# Editing an antibody against a bacterial acyl-CoA dehydrogenase

The target, bacterial acyl-CoA dehydrogenase: MVTADNTPSFTRDIQPLFRESDRESMEFALDLWDYQEVRANAEVILERLSDGTMPCDGEWPEEQIAQFRRWVEAGMPA

The starting antibody Fv, numbered sequentially along its heavy (H:) and light (L:) chains: VH: EVHLLESGGNLVQPGGSLRLSCAASGFNDLFAIMSWVRQAPGKGLEWVSGVVLNRGEKDYADAVKGRFTITRDNSKNTLYLQMNSLRAEDTAIYYCAKFSIGIGMRAFDSWGQGTLVTVSS VL: DIQMTQSPSSLSASVGDRVTITCQASQDVRRFVAWYQQKPGKAPELRIYDASNLYTGVPSRFSGSGSGTDFTFTISSLQPEDIATYYCQQSRSLPFTFGPGTKVDIK

Co-folded model of the target and the binder:
Amino acid sequence: MVTADNTPSFTRDIQPLFRESDRESMEFALDLWDYQEVRANAEVILERLSDGTMPCDGEWPEEQIAQFRRWVEAGMPA
Amino acid sequence: EVHLLESGGNLVQPGGSLRLSCAASGFNDLFAIMSWVRQAPGKGLEWVSGVVLNRGEKDYADAVKGRFTITRDNSKNTLYLQMNSLRAEDTAIYYCAKFSIGIGMRAFDSWGQGTLVTVSS
Amino acid sequence: DIQMTQSPSSLSASVGDRVTITCQASQDVRRFVAWYQQKPGKAPELRIYDASNLYTGVPSRFSGSGSGTDFTFTISSLQPEDIATYYCQQSRSLPFTFGPGTKVDIK
């Protein structure tokens, strides 16, 4: 159970959401385990996660999408 | 829906130049490699050049390095291929193609109709 | 550069036959192989991506399998509209490379 007081961080809360196979699949475009690259593309990533186009064949659970959104809304802390 | 429309194919003499254009629409994210893929008459597919949209990184097949230049005009969503020092072996249909990059997705999922380049005396 | 080979170069089969095409990469490409269908006078069309994933709208008689260096494309029951040339393509690294193609005809 996650509380509203727990500010998400990239290192603790976001990077682990991306599996190594996800990282491989995206490597032409960005390194999903790199804070600066994910932060620079966060809006596009969130949009594609939300409309189910990323990942193409294994949608994230709504809770994981919400965690990514909370991170973006919190200012994308490292 | 993604639409790709090539233009600029023509008959040219060896040593000549041509510029191909690809008008692209129906997508707005940058997780793609916009590419040129060619097919000589009766032959297979050959990737020629591409640009990774979000990084701007460009690459070329060895057969065209130093002669061909890929560029993109972001304001017009148009891909170009400048072809210099053309040779008979560059004769082909040139396709504009979008390589989509996604989790579980790495493939050319959109193709134009192609534009014919003929290099002959 | 990663070289891609295909076998056979051509085949002829009856409607309803199972057709199998193989593709081999010169290096490990993980799962990153796509298969395209090209009908005469038309642009190629994606059928299979990431070795085994069926592209949206593609009939379920098409399938793919493999990883590493050895890949297989199968049409479980050949139909007249499947007359085409089929290409594998490694999408692991630039420059992208295609197999030489397999021409499929109906006998």

Every structure and change in binding described here was predicted, not measured.

## Round 1: H:isoleucine 103 to tyrosine, L:serine 93 to leucine

This pair of replacements was predicted to be neutral, so the starting design remained the running best. In the CDR-H3 loop, H:Ile103 had nestled among the target's Asp22, Met26, Leu32, Met54 and Pro55, with a backbone hydrogen bond to Cys56. Tyrosine kept only Asp22 and Met54, while either residue at L:93 merely grazed target Phe28. The contacts do not explain why these losses were tolerated.

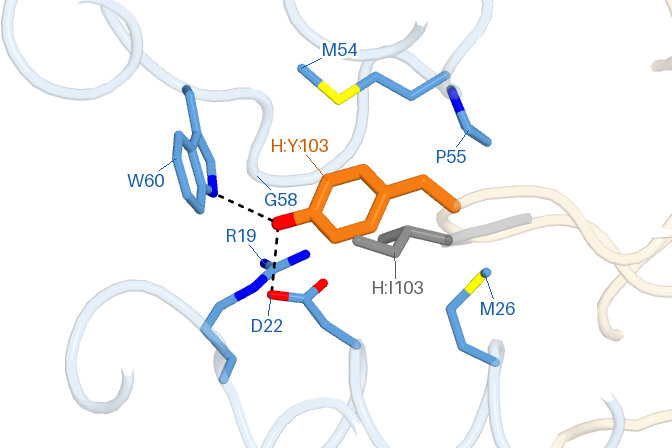
H:isoleucine 103 (gray) to tyrosine (orange), with target residues including Asp22, Met26 and Met54 in blue. Throughout, dashed lines are the polar contacts of just the one model drawn; the text counts only contacts that most of the models share.

## Round 2: H:isoleucine 33 to leucine

The prediction for this CDR-H1 replacement was neutral, and it was not kept. Isoleucine had rested against target Phe28, whereas leucine, which branches farther from the backbone, found no steady partner. That single contact appeared dispensable.

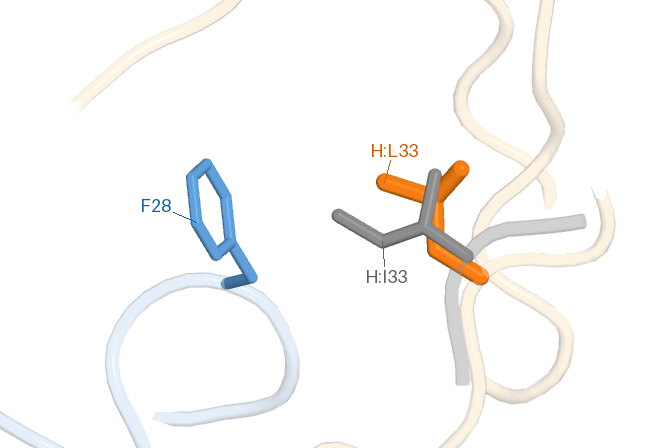
H:isoleucine 33 to leucine, beside target Phe28.

## Round 3: H:arginine 55 to asparagine, H:isoleucine 101 to tyrosine

Together these were predicted to be strongly deleterious and were dropped. From CDR-H2, H:Arg55 had formed a salt bridge with target Glu37 and hydrogen bonds to the backbone of Glu27 and Ala29. The shorter, uncharged asparagine made none of these. H:Tyr101 retained isoleucine's target partners, Met26, Phe28 and Ala29, so losing arginine seemed the likelier cause, though neither change was tried alone.

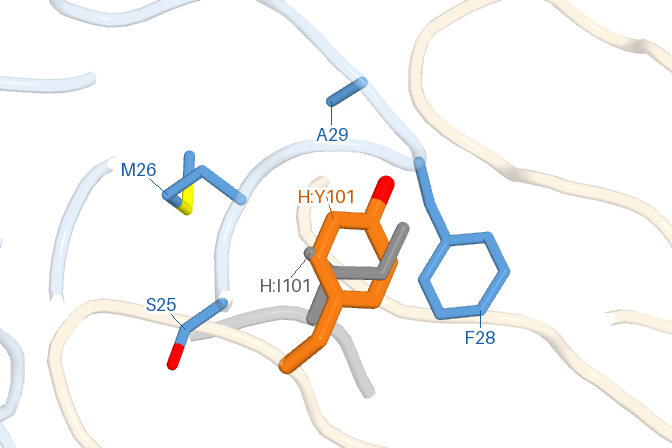
H:isoleucine 101 to tyrosine, near target Met26, Phe28 and Ala29.

## Round 4: H:phenylalanine 31 to tyrosine, H:isoleucine 33 to glutamate

These CDR-H1 replacements were predicted to be strongly deleterious, leaving the running best unchanged. H:Phe31 had covered a largely hydrophobic target patch including Met26, Leu30, Val44 and Ile45. Tyrosine stayed there and hydrogen-bonded to Asn41, while H:Glu33 lost the contact with target Phe28. Bringing a hydroxyl and a charge near nonpolar surfaces may have cost more than the new bond returned.

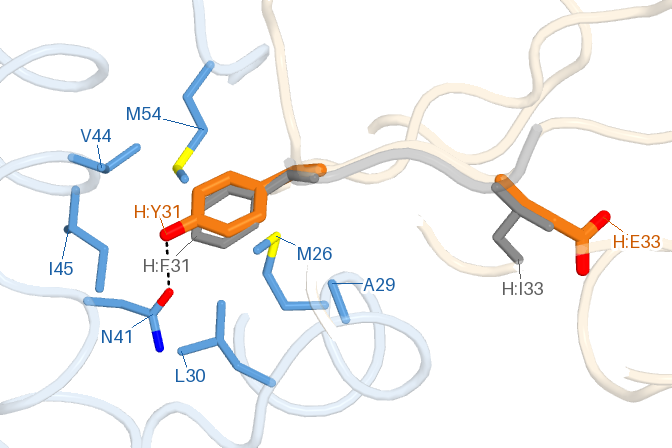
H:phenylalanine 31 to tyrosine and H:isoleucine 33 to glutamate, with target Met26, Asn41 and Val44.

## Round 5: H:arginine 55 to tryptophan, H:isoleucine 101 to arginine

A strongly deleterious prediction ruled out this pair. The antibody could not be placed reliably on the target, so its new contacts were unknown. Plausibly, tryptophan could not replace the salt bridge to target Glu37, and arginine was ill suited to the nonpolar surface beneath H:Ile101.

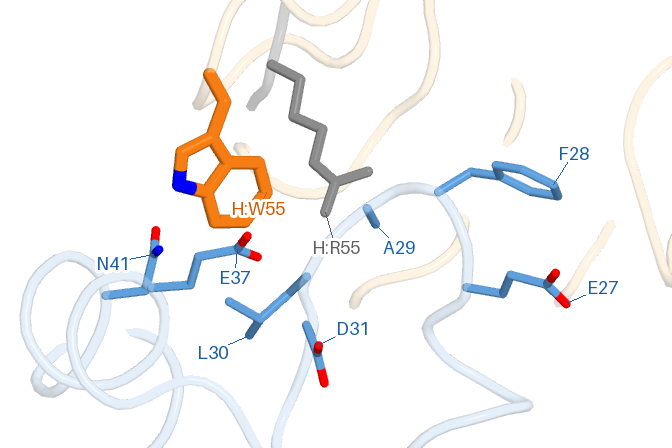
H:arginine 55 to tryptophan, with target Glu27, Ala29 and Glu37.

## Round 6: H:isoleucine 103 to phenylalanine

This single replacement was predicted to be beneficial and gave a new running best. Phenylalanine preserved all of isoleucine's contacts, including the backbone bond to target Cys56, and also reached Phe18 and Trp60. The larger side chain probably filled this hydrophobic pocket more completely. Size alone seemed insufficient, because the tyrosine of round 1, with its polar hydroxyl, had missed most of the pocket.

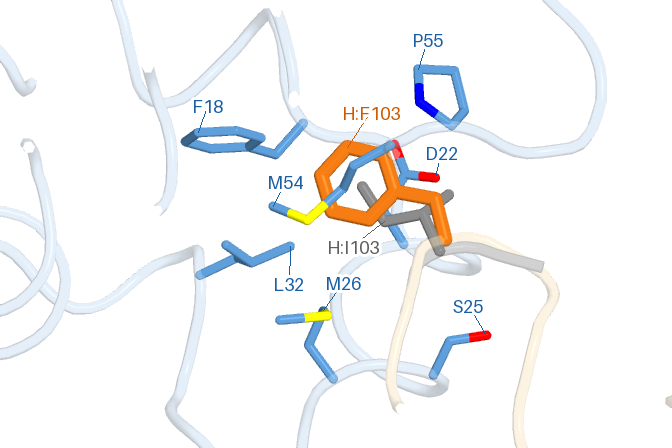
H:isoleucine 103 to phenylalanine, among target Phe18, Met26, Leu32 and Met54.

## Round 7: H:asparagine 54 to leucine, H:glycine 102 to tyrosine, H:phenylalanine 103 to methionine

The combination was predicted to be beneficial, and all three were carried forward. In CDR-H2, H:Leu54 gave up hydrogen bonds to target Ala29 and Asn41 but lay against both. Where glycine had only skimmed the target, H:Tyr102 leaned on Met54 and Cys56 and bonded through its backbone to Ser25. H:Met103 held every contact phenylalanine had made. The added packing may have helped, but the credit could not be divided.

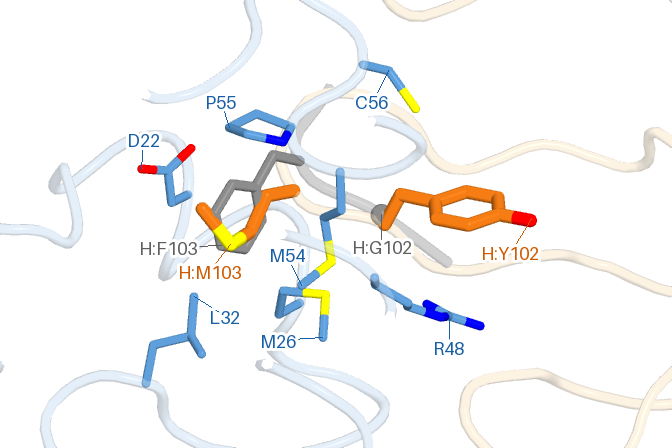
H:phenylalanine 103 to methionine and H:glycine 102 to tyrosine, with target Met26, Met54 and Cys56.

## Round 8: H:methionine 103 to phenylalanine, H:methionine 105 to arginine, L:serine 91 to alanine

Predicted to be deleterious, this set was discarded. H:Phe103 fell short of target Trp60, and H:Arg105 stayed against Cys56 but lacked methionine's backbone bond to Ser25. In CDR-L3, position L:91 only brushed target Phe28 before and after. Either heavy-chain loss could have mattered.

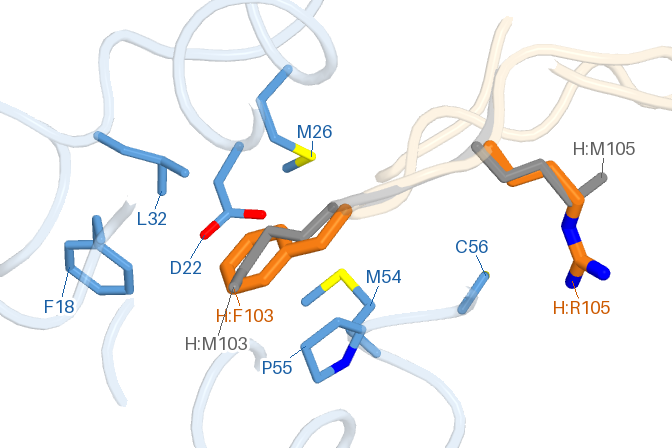
H:methionine 103 to phenylalanine and H:methionine 105 to arginine, with target Phe18, Met54 and Cys56.

## Round 9: H:phenylalanine 31 to isoleucine, H:isoleucine 101 to tyrosine, H:tyrosine 102 to threonine

These three were predicted to be strongly deleterious and went no further. H:Ile31 lost target Leu30 and Ile45, and H:Thr102 lost Cys56 and the bond to Ser25, although H:Tyr101 added Phe28. The salt bridge from H:Asp29 to target Arg48 also disappeared. Exchanging the rings at H:31 and H:102 for smaller side chains probably loosened the fit.

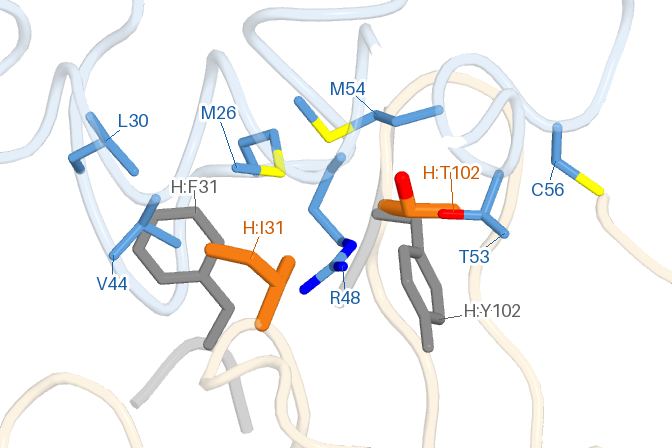
H:phenylalanine 31 to isoleucine and H:tyrosine 102 to threonine, with target Leu30, Val44 and Met54.

## Round 10: H:arginine 55 to serine, H:arginine 106 to proline, L:serine 93 to tyrosine

The predicted effect was strongly deleterious, and the running best stood. H:Ser55 made no steady contact, forfeiting the salt bridge to target Glu37. In CDR-H3, H:Arg106 had paired with target Glu27, bonded to the Glu24 backbone and lain across Ser25 and Phe28. Proline kept only Ser25, and L:Tyr93 added no firm contact. Removing two positive charges from an acidic surface was a likely cause, perhaps compounded by proline's rigid backbone.

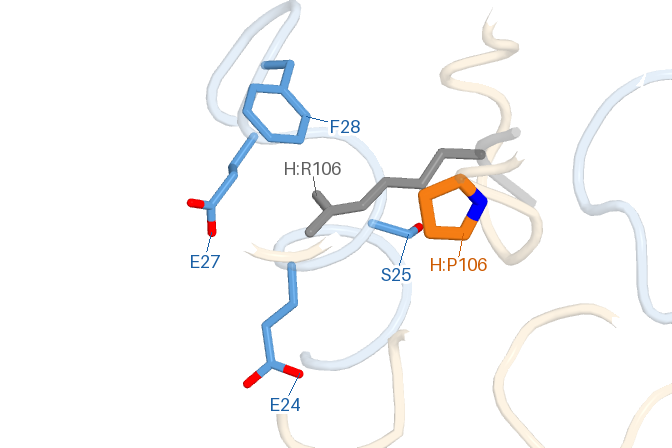
H:arginine 106 to proline, beside target Glu24, Ser25, Glu27 and Phe28.

## Round 11: H:glycine 104 to asparagine, H:arginine 106 to phenylalanine

This CDR-H3 pair was predicted to be strongly deleterious and was rejected. No trustworthy model of the complex emerged, leaving only the old contacts as clues. H:Gly104 had sat close to target Asp22, Ser25, Cys56 and Asp57, where a side chain might not fit, and phenylalanine could not reproduce arginine's salt bridge to Glu27.

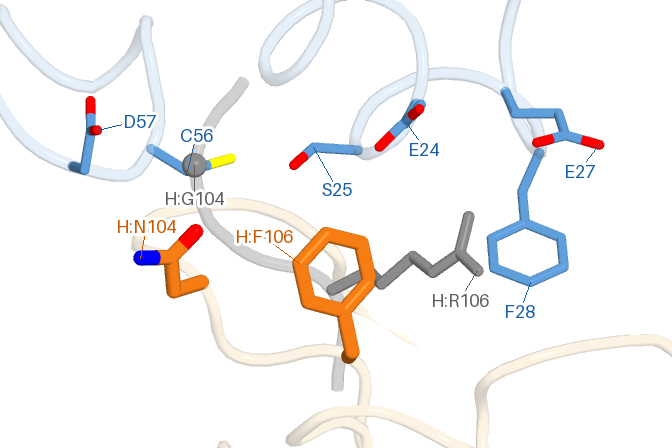
H:arginine 106 to phenylalanine and H:glycine 104 to asparagine, with target Ser25, Glu27 and Asp57.

## Round 12: H:aspartate 29 to isoleucine, L:phenylalanine 32 to tyrosine, L:phenylalanine 96 to leucine

These replacements drew a strongly deleterious prediction, and none was kept. Previously, H:Asp29 had paired with target Arg48, L:Phe32 in CDR-L1 had covered Glu24 and Ser25, and L:Phe96 in CDR-L3 had met Phe28. The variant's position on the target was too uncertain to show which of these separate sites had suffered.

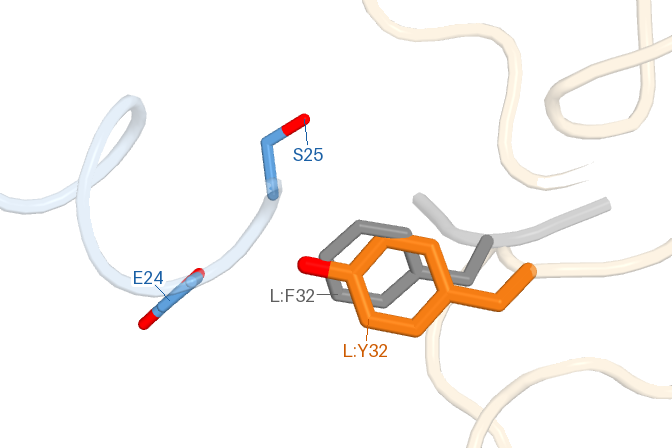
L:phenylalanine 32 to tyrosine, with target Glu24 and Ser25.

## Round 13: H:methionine 103 to phenylalanine

Restoring phenylalanine alone was predicted to be deleterious, so methionine stayed. The ring reached target Leu49 but lost Met54, Pro55 and the backbone bond to Cys56. Although phenylalanine had improved on isoleucine in round 6, flexible methionine apparently fitted better, at least alongside H:Leu54 and H:Tyr102. This could also account for round 8.

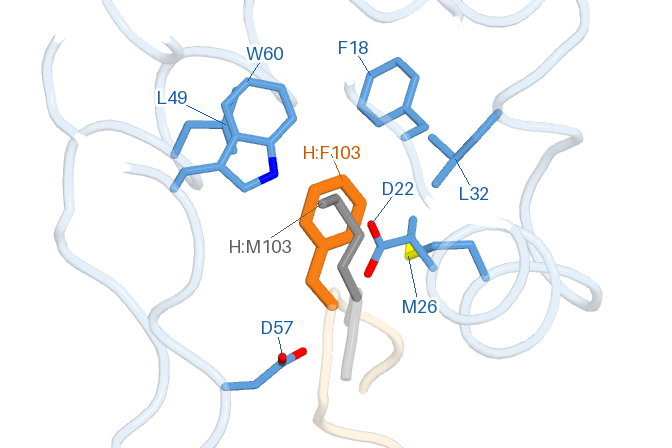
H:methionine 103 to phenylalanine, among target Phe18, Leu32, Leu49 and Trp60.

## Round 14: H:phenylalanine 99 to leucine, H:tyrosine 102 to glycine, H:methionine 103 to isoleucine

This CDR-H3 trio was predicted to be deleterious and was set aside. H:Leu99 lost target Phe28, H:Gly102 made only glancing contacts, and H:Ile103 no longer reached Met26, Pro55 or Trp60. All three side chains had become shorter, and the thinner packing probably explained the result.

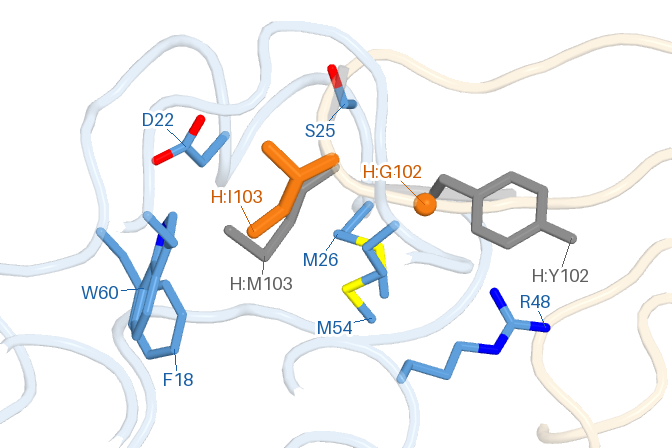
H:methionine 103 to isoleucine and H:tyrosine 102 to glycine, with target Met26, Met54 and Trp60.

## Round 15: H:asparagine 28 to threonine, H:methionine 105 to arginine

A beneficial prediction brought both replacements into the running best. In CDR-H1, H:Thr28 just grazed target Arg48, where asparagine had lacked a steady contact. H:Arg105 remained against target Cys56 but lost the backbone bond to Ser25, as in round 8.

These direct contacts explained little, so the gain may have come from shifts nearby. H:Tyr102 reached target Thr53, H:Met103 reached Leu49, and the framework residue L:Tyr49 hydrogen-bonded to the Cys56 backbone. Neither replacement could be credited alone.

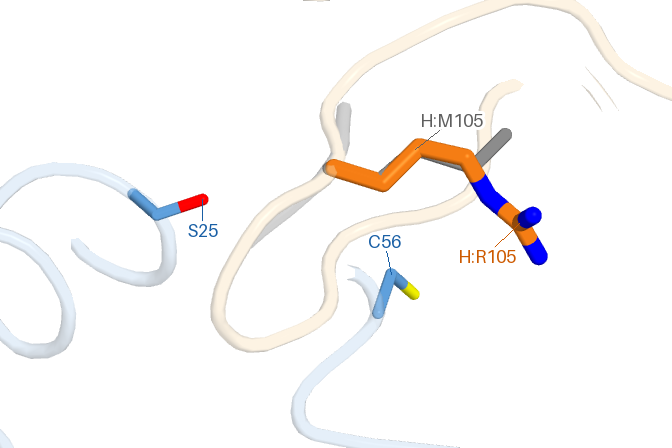
H:methionine 105 to arginine, near target Ser25 and Cys56.

## Round 16: H:aspartate 29 to glutamate

Lengthening this CDR-H1 side chain was predicted to be deleterious, and aspartate was retained. H:Asp29 had formed a salt bridge with target Arg48, whereas glutamate only brushed Arg48 and Val44. With the charge unchanged, the extra carbon presumably spoiled the geometry.

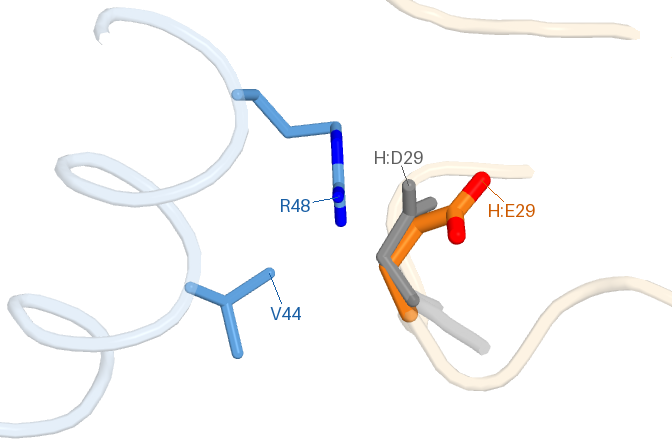
H:aspartate 29 to glutamate, beside target Val44 and Arg48.

## The final design and what the target wants

The best design came from round 15 and was predicted to bind far better than the start. It carried five replacements: H:Thr28, H:Leu54, H:Tyr102, H:Met103 and H:Arg105.

Its sequence: VH: EVHLLESGGNLVQPGGSLRLSCAASGFTDLFAIMSWVRQAPGKGLEWVSGVVLLRGEKDYADAVKGRFTITRDNSKNTLYLQMNSLRAEDTAIYYCAKFSIYMGRRAFDSWGQGTLVTVSS VL: DIQMTQSPSSLSASVGDRVTITCQASQDVRRFVAWYQQKPGKAPELRIYDASNLYTGVPSRFSGSGSGTDFTFTISSLQPEDIATYYCQQSRSLPFTFGPGTKVDIK

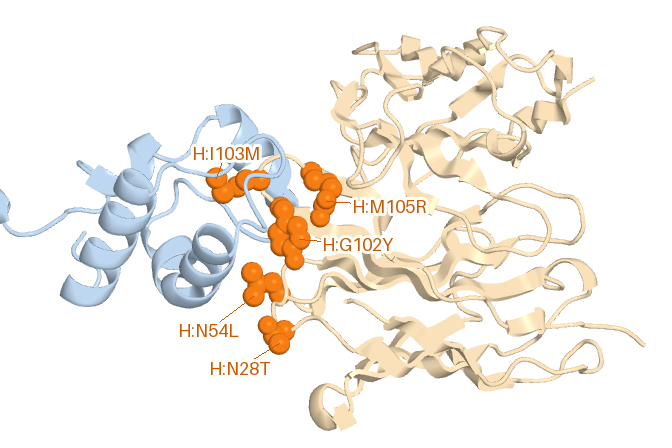
The final complex, with the target pale blue, the antibody pale orange and side chains that differ from the start as orange spheres.

Most clearly, the predictions favored a long, flexible, nonpolar side chain at H:103, filling the target pocket lined by Phe18, Met26, Leu32, Met54 and Trp60 while keeping the backbone bond to Cys56. Around it, they favored aromatic rings at H:31 and H:102, and hydrophobic cover for target Phe28 from H:Phe99, H:Ile101 and L:Phe96.

The preferred charges complemented the target's: aspartate at H:29 for Arg48, and arginines at H:55 and H:106 for Glu37 and Glu27.

The predictions argued against lengthening H:Asp29, removing those arginines, shrinking the aromatic residues, placing charges at H:33 or H:101, or giving H:Gly104 a side chain. Apart from the lessons at H:29 and H:103, these preferences came from combined replacements and are less certain for any single position.